Interviewer: What surface does this antibody Fv cover on its target, a bacterial DUF86 domain-containing protein?

The target sequence is: MSTQDKDISIYFKHIKDSCNRIGRFIRGVSYSKLLGDELIQNAVIRQLEVIGEATRQIPQEVRAKYKQVNWDDIVGMRDKLVHDYIGVDLEVVWKASTTDVPILRKLILKILKEDFI

The starting binder is: VH: EVQLQESGPSLVKPSQTLSLTCSVTGDDVEWDFWSWIRKFPGNKLEYMGYIDEDGGTKYHPSLKSRISITRDTSKNQYYLQLNSVTTEDTATYYCASEADAVWGAGTTVTVSS VL: DIVLTQSPATLSVTPGDSVSLSCRASQSKKSKHHWYQQKSHESPRLLIKYTSNLMSGIPSRFSGSGSGTDFTLSINSVETEDFGMYFCQQYHNGIITFGGGTKLEIK

This is the structural model for those sequences.
Amino acid sequence: MSTQDKDISIYFKHIKDSCNRIGRFIRGVSYSKLLGDELIQNAVIRQLEVIGEATRQIPQEVRAKYKQVNWDDIVGMRDKLVHDYIGVDLEVVWKASTTDVPILRKLILKILKEDFI
Amino acid sequence: EVQLQESGPSLVKPSQTLSLTCSVTGDDVEWDFWSWIRKFPGNKLEYMGYIDEDGGTKYHPSLKSRISITRDTSKNQYYLQLNSVTTEDTATYYCASEADAVWGAGTTVTVSS
Amino acid sequence: DIVLTQSPATLSVTPGDSVSLSCRASQSKKSKHHWYQQKSHESPRLLIKYTSNLMSGIPSRFSGSGSGTDFTLSINSVETEDFGMYFCQQYHNGIITFGGGTKLEIK
């Protein structure tokens, strides 16, 4: 194995890409449409899980440099989306996709522009 | 897959304004930041500037008085405008996504009487 | 402003030779240093980012090193497909600067 540093910017780019996909999936979508459309639900939930996994791949010492990002909430996204036997909490999915993801996207773009170009 | 395509005139007269379009497919102009770069005869590259996801811009200081980068999110395009051109602005112009490391094919613009 | 000076301007070699291309920054700043290749009639291609990280799909005969103001791109055993222009780049606080380029050509 090479002793070269790994390019961790790829995980920030993965988060960016998933945020963008969520934005596209819910473009023009109302809450009532989300509740009634399992295809959109599953597409958004999948991308929220991808965001959590990509975040987990970023070393803790790197994450510590960007305190403006709520890393623990992102890593724990899967647990927040799923209740016991009831299944997915679609109100949490809606809030994450319409509020939290746009905020995260802007923070990730700032990180990429400042430190990983 | 992200693709970028430059379009615009190949010939512009001195003192006029150079206007170029970059058409983006595979990503959304409003959700990323996008650059213009040019290559002079003699193979020198110059970074001209970018437009970010909020419509904010940053320009190379040497061009700041003449350059404008704008976008139209409904057309998924962003634009270069360079005022008061001279023959020294003759170059191949590229649009680029630095986040994705993707460049357009480039368009050659000659500034000549 | 940082000025990047590449040397030599032209490097004439025979396939199989090993070569080093130099990039010197006018100031030592905390910046990101990258290398691009541009072949005739093609757009520039990112070879190496962050001084030494080889991009996916780039042959292992390419390597990068350096620190401070001095950076080097090395090509072990040049192949005919490697001829073209090579540019170094630095990124600092949203400002991108390119070197003047080195032309690698067949002797």
């Amino acid at each position: 194995m090479s002793t070269q540093d790994k390019d961790i910017s790829i995980y920030f780019k993965h988060i960016k890409d998933s945020c963008n996909r969520i934005g596209r999936f819910i473009r023009g979508v109302s809450y009532s449409k989300l509740l009634g459309d399992e295809l959109i639900q599953n597409a958004v939930i999948r991308q929220l899980e991808v965001i959590g996994e990509a975040t987990r791949q970023i070393p803790q010492e790197v994450r510590a440099k960007y305190k403006q990002v709520n890393w623990d909430d992102i890593v724990g996204m899967r647990d927040k989306l799923v209740h016991d036997y009831i299944g997915v909490d679609l109100e949490v999915v809606w809030k994450a996709s319409t509020t939290d993801v746009p905020i995260l996207r802007k923070l990730i773009l700032k990180i990429l522009k400042e430190d990983f170009i | 897959e992200v693709q970028l395509q430059e379009s615009g005139p190949s010939l512009v007269k001195p003192s006029q304004t150079l206007s170029l379009t970059c058409s983006v497919t595979g990503d959304d102009v409003e959700w990323d930041f996008w650059s213009w770069i040019r290559k002079f005869p003699g193979n020198k590259l110059e970074y001209m500037g970018y437009i970010d996801e909020d419509g904010g811009t940053k320009y190379h200081p040497s061009l700041k008085s003449r350059i404008s980068i704008t976008r139209d999110t409904s057309k998924n395009q962003y634009y270069l405008q360079l005022n008061s051109v001279t023959t020294e602005d003759t170059a191949t112009y590229y649009c680029a996504s630095e986040a994705d490391a993707v460049w357009g094919a480039g368009t050659t613009v000659t500034v000549s009487s | 402003d940082i000025v990047l000076t590449q040397s030599p301007a032209t490097l004439s070699v025979t396939p199989g030779d090993s070569v080093s291309l130099s990039c010197r920054a006018s100031q030592s700043k905390k910046s990101k240093h990258h290398w691009y290749q541009q072949k005739s009639h093609e757009s520039p291609r990112l070879l190496i980012k962050y001084t030494s990280n080889l991009m996916s799909g780039i042959p292992s005969r390419f390597s990068g090193s350096g620190s401070g103001t001095d950076f080097t791109l090395s090509i072990n055993s040049v192949e005919t497909e490697d001829f073209g222009m090579y540019f170094c780049q630095q990124y600092h606080n949203g400002i991108i600067t390119f070197g003047g380029g080195t032309k690698l050509e067949i002797k």

Designer: It covers a largely helical face rich in lysine and arginine, plus the hydrophobic end of the chain. Every structure and binding effect here is computed, and none is measured. Binder residues carry H: or L: for the heavy or light chain, and target residues have no prefix. Numbering is sequential along each chain.

Interviewer: The first step is H:Trp31Phe, H:Asp52Glu and L:Ile96Leu. The tryptophan lies against Asn20, Gly23, Arg24, Arg27 and Arg105, the aspartate pairs with Lys113, and the isoleucine touches Ile117. Is this version a better binder?

Designer: Yes, it is predicted to be far better, and becomes the working design. The pose shifts: H:Phe31 gives up Arg24, H:Glu52 pairs with Lys106, and L:Leu96 reaches Phe116 too. H:Glu30 gains a salt bridge to Arg27, and H:Asp100 escapes the like charge of Asp17. Better charge matching may contribute, though no single mutation can take the credit.

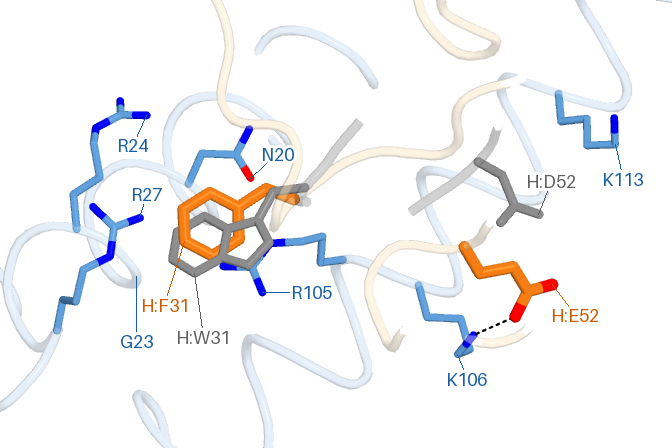
H:Trp31Phe and H:Asp52Glu near Asn20, Arg105, Lys106 and Lys113, with old side chains gray, new ones orange and target residues blue. The close-ups each come from a single predicted structure, whose polar contacts are dashed; the text counts only contacts that most of the models share.

Interviewer: What is your verdict on H:Asp28Tyr with H:Asp54Tyr? These aspartates form salt bridges with Arg24 and Lys106, respectively.

Designer: A large predicted hindrance, so the working design stays. The variant has no reliable binding position, perhaps because it loses two negative charges facing a positive surface.

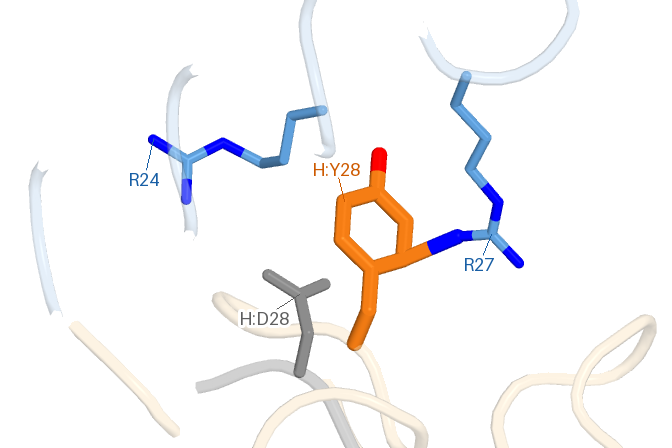
H:Asp28Tyr beside Arg24 and Arg27.

Interviewer: H:Asp28Phe replaces that same partner of Arg24, while L:Ser31Asn changes a residue with no consistent contact. Should the pair be avoided?

Designer: No, it boosts predicted binding, and both carry forward. H:Phe28 rests against Arg24 and Arg27, plausibly because an aromatic ring suits arginine's flat, charged group. As the pose shifts, H:Asp27 switches from Lys16 to Arg24, H:Asp100 picks up Lys16, and H:Glu52 moves to Lys110. L:Asn31 finds no lasting partner.

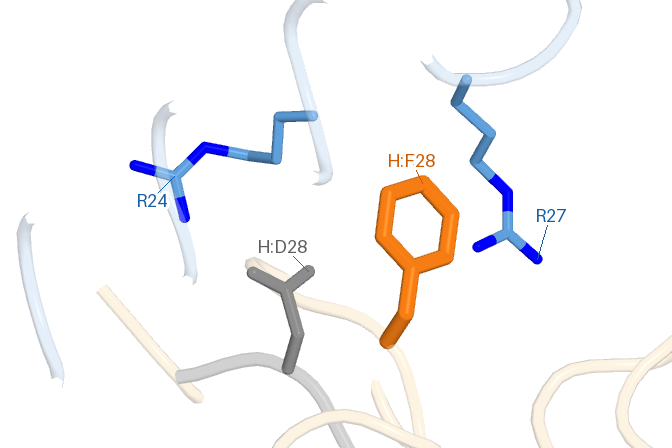
H:Asp28Phe beside Arg24 and Arg27.

Interviewer: Would I regret ordering H:Phe28Leu with H:Asp54Ile, replacing that ring on the arginines and the acid on Lys106?

Designer: Probably, since modelled binding gets much worse. H:Leu28 still touches both arginines, but H:Ile54 has no stable contact, and the neighboring bridge to Lys110 disappears. The weakened grip on these lysines is a likely cause.

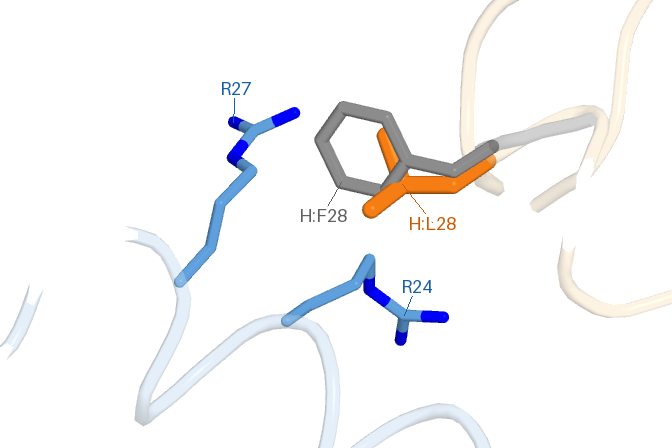
H:Phe28Leu with Arg24 and Arg27.

Interviewer: H:Asp27Gly removes the acid paired with Arg24, and H:Tyr50Arg replaces a ring lying on Lys113. Is that deleterious?

Designer: Yes, severely so in the prediction, which leaves the binder's placement uncertain. Removing an acid and adding a positive charge near a lysine could both hurt.

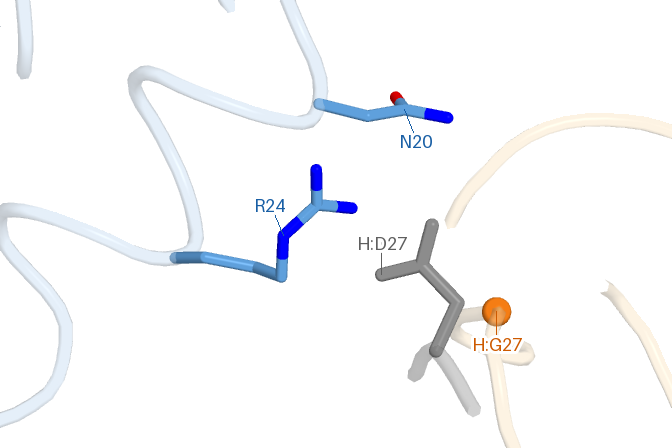
H:Asp27Gly, overlaid on the earlier design's pose, near Asn20 and Arg24.

Interviewer: Do H:Phe33Gly and H:Tyr50Phe make a better binder than the working design? H:Phe33 contacts Leu109, Lys110 and Lys113, and H:Tyr50 contacts Lys113.

Designer: No, a far poorer one is predicted. H:Phe50 keeps its contact, while H:Gly33 no longer holds the target. That points to the missing ring at H:33, although the mutations are not separated.

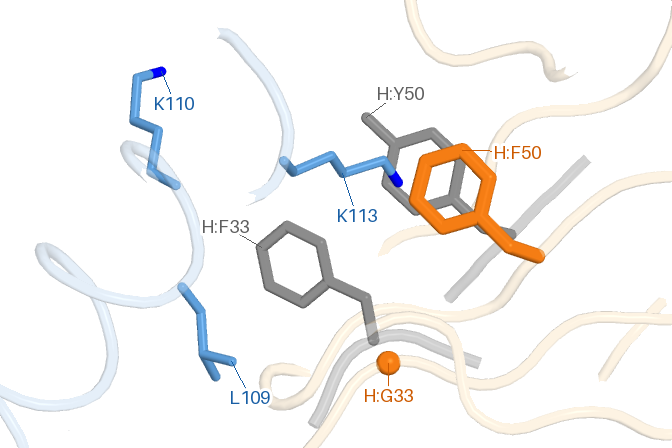
H:Phe33Gly and H:Tyr50Phe with Leu109, Lys110 and Lys113.

Interviewer: Take H:Phe31Ile, H:Asp54Met and L:Tyr91Ser. The phenylalanine covers Asn20, Gly23 and Arg105, the aspartate pairs with Lys106, and the tyrosine touches Lys113 and Glu114. Help, hindrance or neither?

Designer: A major hindrance to computed binding. No dependable pose emerges, so I can only suspect the combined loss of two rings and a salt bridge.

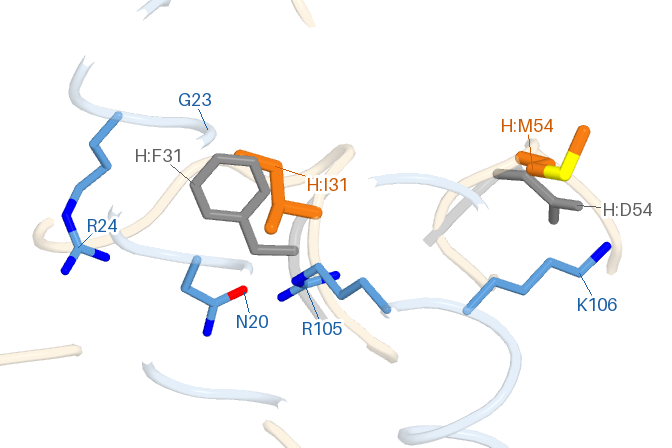
H:Phe31Ile and H:Asp54Met near Asn20, Gly23, Arg105 and Lys106.

Interviewer: Should I avoid H:Tyr50Lys, H:Asp100Thr and L:Leu96Asp? The tyrosine lies on Lys113, the aspartate bridges to Lys16, and the leucine grazes Lys113 and Ile117.

Designer: Yes, expected binding drops sharply. The new contacts are uncertain, but a lysine facing a lysine, a lost salt bridge and a charge near hydrophobic Ile117 are all plausible costs.

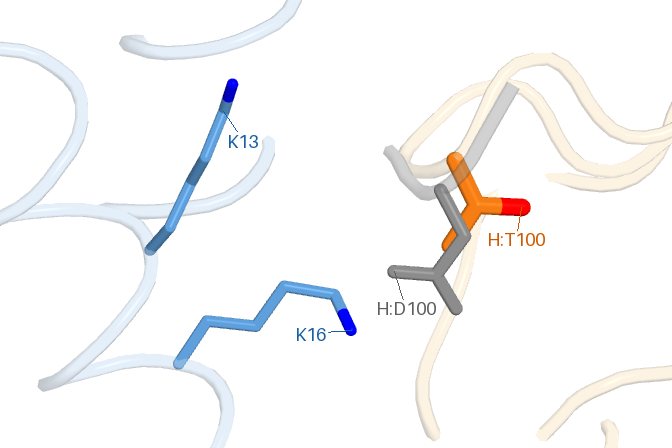
H:Asp100Thr beside Lys13 and Lys16.

Interviewer: Next come H:Phe31Leu, L:Asn53Lys and L:Tyr91Trp. The phenylalanine sits on Asn20, Gly23 and Arg105, the asparagine has no regular partner, and the tyrosine meets Lys113 and Glu114. Would I regret these?

Designer: Probably, as predicted binding is far worse, with no settled pose. H:31 may need a flat ring, and an extra lysine may suit this positive surface poorly.

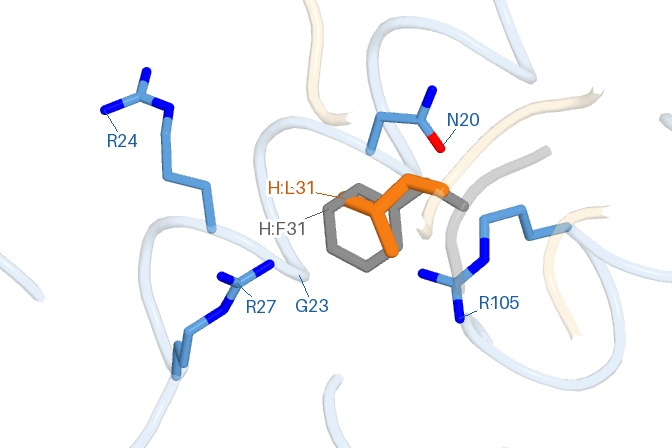
H:Phe31Leu near Asn20, Gly23 and Arg105.

Interviewer: Are H:Asp54Leu and H:Glu98Asp deleterious? The original acids pair with Lys106 and Lys113, respectively.

Designer: Yes, strongly deleterious as modelled. H:Leu54 touches Lys106 but cannot match its charge, and H:Asp98 lies against Ile117 instead of pairing with Lys113. The bridge to Lys110 goes too, and new ones to Lys13 and Lys16 apparently fail to compensate.

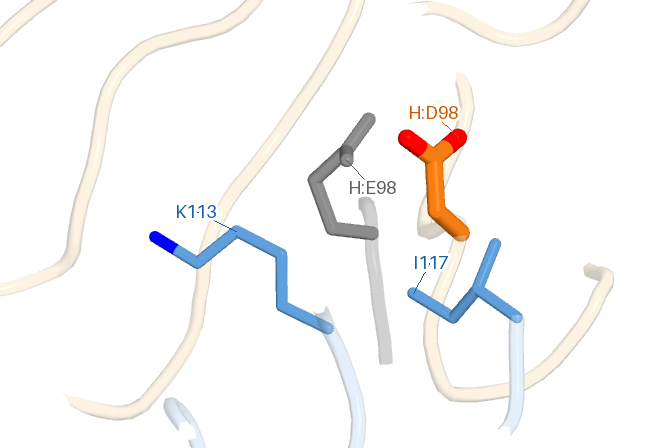
H:Glu98Asp with Lys113 and Ile117.

Interviewer: Consider H:Asp32Asn, H:Glu52Asp and H:Glu98Leu. The aspartate only brushes Leu109, while the glutamates pair with Lys110 and Lys113. Is this the better binder?

Designer: Yes, it is predicted to be better, and becomes the working design. H:Asp52 takes over Lys113, H:Leu98 and H:Phe33 settle against Ile117, and H:Asn32 just skims Lys16 and Leu109. The likely benefit is hydrophobic cover for Ile117 while Lys113 keeps an acidic partner, though the three mutations are only judged together.

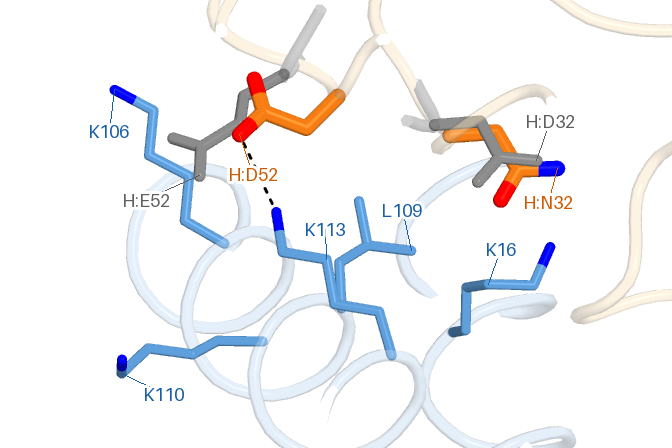
H:Glu52Asp and H:Asp32Asn near Lys16, Leu109, Lys110 and Lys113.

Interviewer: What is your verdict on H:Asp27Glu, H:Ala99Gln and L:Tyr91Met? The aspartate holds Asn20 and Arg24, and the alanine touches Lys16. The tyrosine contacts Glu114 and Ile117 and hydrogen-bonds to the Lys113 backbone.

Designer: A hindrance, by prediction. H:Glu27 keeps the same contacts, and H:Gln99 makes only glancing ones. L:Met91 fits against the target's tail without that hydrogen bond, and L:Lys32 loses its bridge to Asp115. Those polar losses may explain the decline.

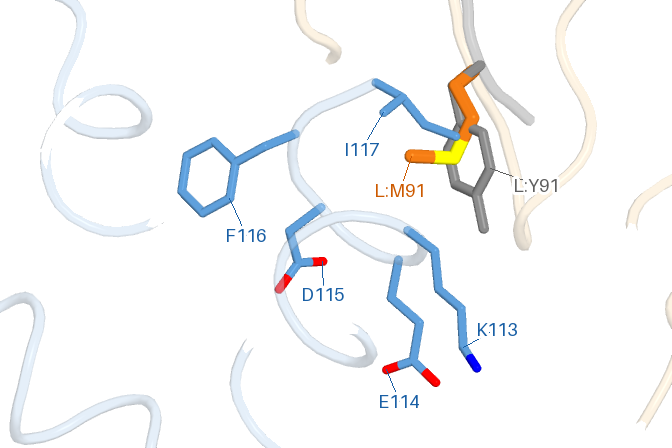
L:Tyr91Met with Lys113, Glu114, Asp115 and Ile117.

Interviewer: Should H:Phe31Trp, H:Asp54Glu and L:Asn53Thr be avoided? The ring covers Asn20, Gly23 and Arg105, and the acid pairs with Lys106. The asparagine now touches Asp7 and hydrogen-bonds to the Asp5 backbone.

Designer: Yes, computed binding drops. H:Trp31 adds contact with Arg24, but H:Glu54 hardly meets Lys106, and L:Thr53 loses the backbone bond. This suggests that side-chain length matters at H:54 as well as charge.

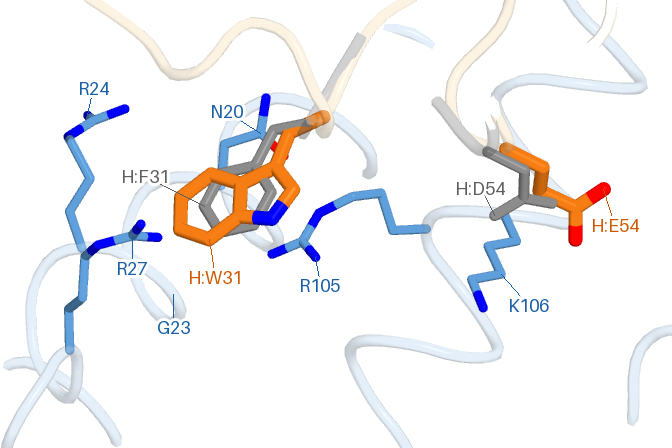
H:Phe31Trp and H:Asp54Glu near Asn20, Arg24, Arg105 and Lys106.

Interviewer: H:Asp27Trp replaces the partner of Asn20 and Arg24, and L:Lys49His changes a framework lysine paired with Asp7. Is that an order I would regret?

Designer: Probably, because predicted binding worsens. H:Trp27 spreads over Asn20, Arg21 and Arg24, and L:His49 hydrogen-bonds to Asp7. Both positions lose salt bridges, as does H:Asp100 with Lys13, and the new contacts seem an inadequate replacement.

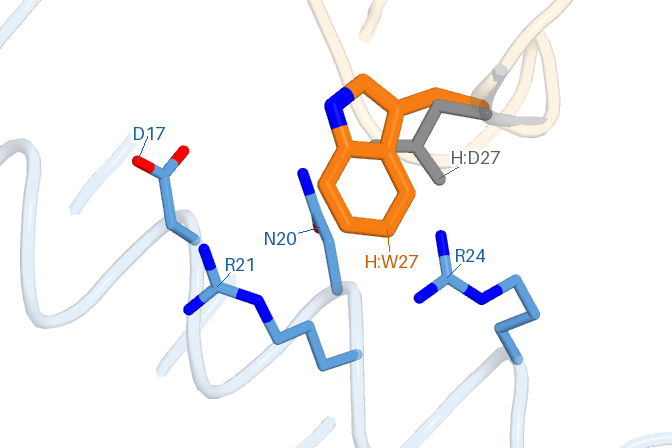
H:Asp27Trp beside Asn20, Arg21 and Arg24.

Interviewer: Is H:Ala101Asn with L:Asn53Ser deleterious? The alanine has no persistent contact, and the asparagine meets Asp7 and the Asp5 backbone.

Designer: No, it is roughly neutral in the prediction, and the working design stays. H:Asn101 also lacks a partner. L:Ser53 gives up Asp7 but keeps the backbone bond, which may be the more useful contact.

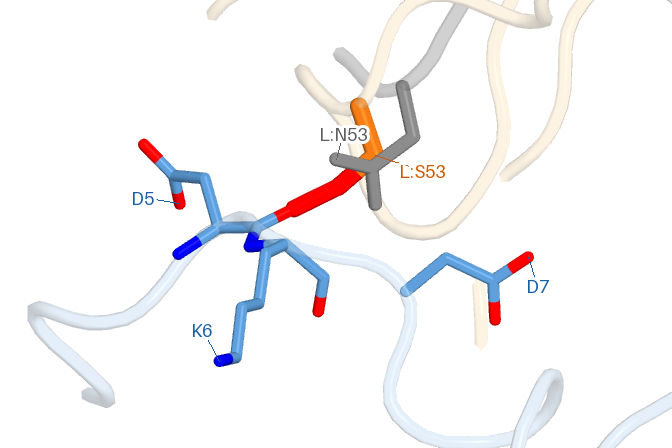
L:Asn53Ser with Asp5, Lys6 and Asp7.

Interviewer: H:Phe28Gly, H:Phe31Gly and H:Asp100Gly remove the ring on Arg24 and Arg27, the ring over Asn20, Gly23 and Arg105, and the acid bridging Lys13 and Lys16 near Asp17. Is that a better binder?

Designer: No, it is modelled as far poorer, without a trustworthy pose. Three contacting side chains vanish, and glycine may loosen the loops too.

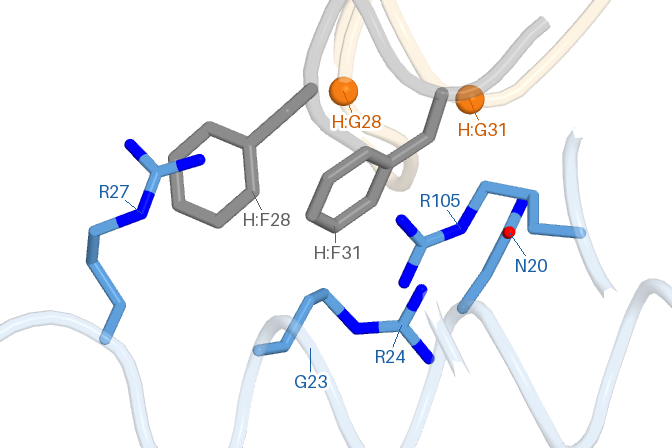
H:Phe31Gly and H:Phe28Gly, overlaid on the earlier design's pose, near Asn20, Arg24, Arg27 and Arg105.

Interviewer: Do H:Phe28Tyr and L:Tyr91Trp help or hinder? The phenylalanine lies on Arg24 and Arg27, and the tyrosine meets Glu114, Ile117 and the Lys113 backbone.

Designer: Neither, really. Predicted binding is about level, so they are not kept. H:Tyr28 retains both arginines, while L:Trp91 touches Lys113 and Ile117 and hydrogen-bonds to the Glu114 backbone. Their earlier poor showings may therefore reflect the accompanying mutations, though the working design also differs.

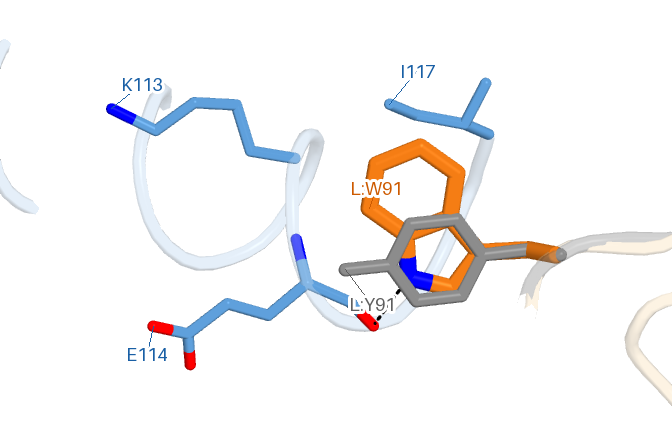
L:Tyr91Trp with Lys113, Glu114 and Ile117.

Interviewer: Should I avoid H:Phe33Leu, H:Asp100Tyr and L:Lys49Leu? The ring contacts Leu109, Lys113 and Ile117, the acid pairs with Lys13 and Lys16, and the lysine pairs with Asp7.

Designer: Yes, expected binding falls steeply, and the placement becomes unreliable. Removing the charges behind three salt bridges is a plausible cause, as is losing the ring.

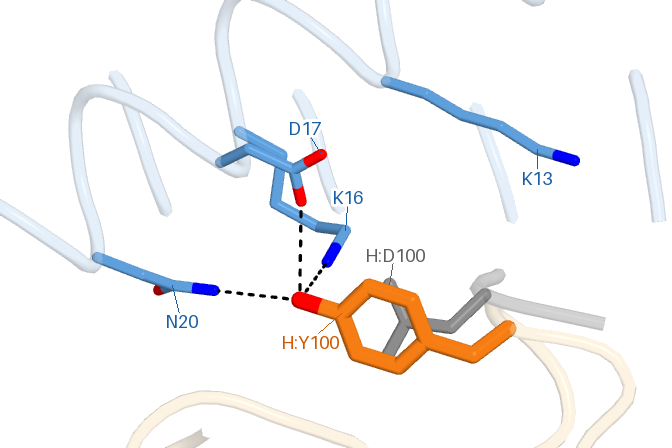
H:Asp100Tyr near Lys13, Lys16, Asp17 and Asn20.

Interviewer: Which design comes out best overall?

Designer: The one from the eleventh step, predicted to bind far better than the start, with a confidently modelled interface. It carries H:Asp28Phe, H:Trp31Phe, H:Asp32Asn, H:Glu98Leu, L:Ser31Asn and L:Ile96Leu, with H:52 back at aspartate.

Its sequence is: VH: EVQLQESGPSLVKPSQTLSLTCSVTGDFVEFNFWSWIRKFPGNKLEYMGYIDEDGGTKYHPSLKSRISITRDTSKNQYYLQLNSVTTEDTATYYCASLADAVWGAGTTVTVSS VL: DIVLTQSPATLSVTPGDSVSLSCRASQSKKNKHHWYQQKSHESPRLLIKYTSNLMSGIPSRFSGSGSGTDFTLSINSVETEDFGMYFCQQYHNGILTFGGGTKLEIK

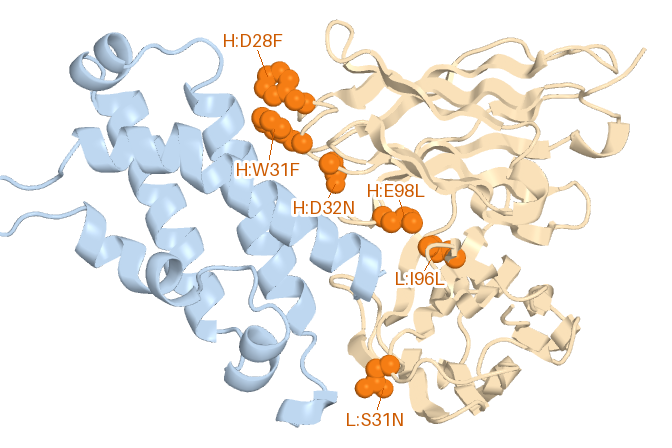
The whole final complex, with the target pale blue, the binder pale orange and side chains that differ from the start as orange spheres.

Interviewer: So what does this target want from a binder?

Designer: The predictions favor short acids facing its positive residues: H:Asp27 at Arg24, H:Asp52 at Lys113, H:Asp54 at Lys106, and H:Asp100 at Lys13 and Lys16. Between them they favor aromatic rings, with phenylalanine or tyrosine at H:28 against the arginines, H:Phe31 over Gly23, and H:Phe33 on Leu109.

At the target's tail, they favor leucines at H:98 and L:96 around Ile117, and a hydrogen-bonding aromatic at L:91. Its acidic spots, Asp7 and Asp115, are matched by L:Lys49 and L:Lys32.

They disfavor cutting contacting rings down to glycine, adding positive charge near Lys113, and giving up a salt bridge when no other residue takes it over. Every variant replacing H:Asp54 fares worse, even with glutamate. Because each step combines mutations, these preferences remain inferences about individual positions.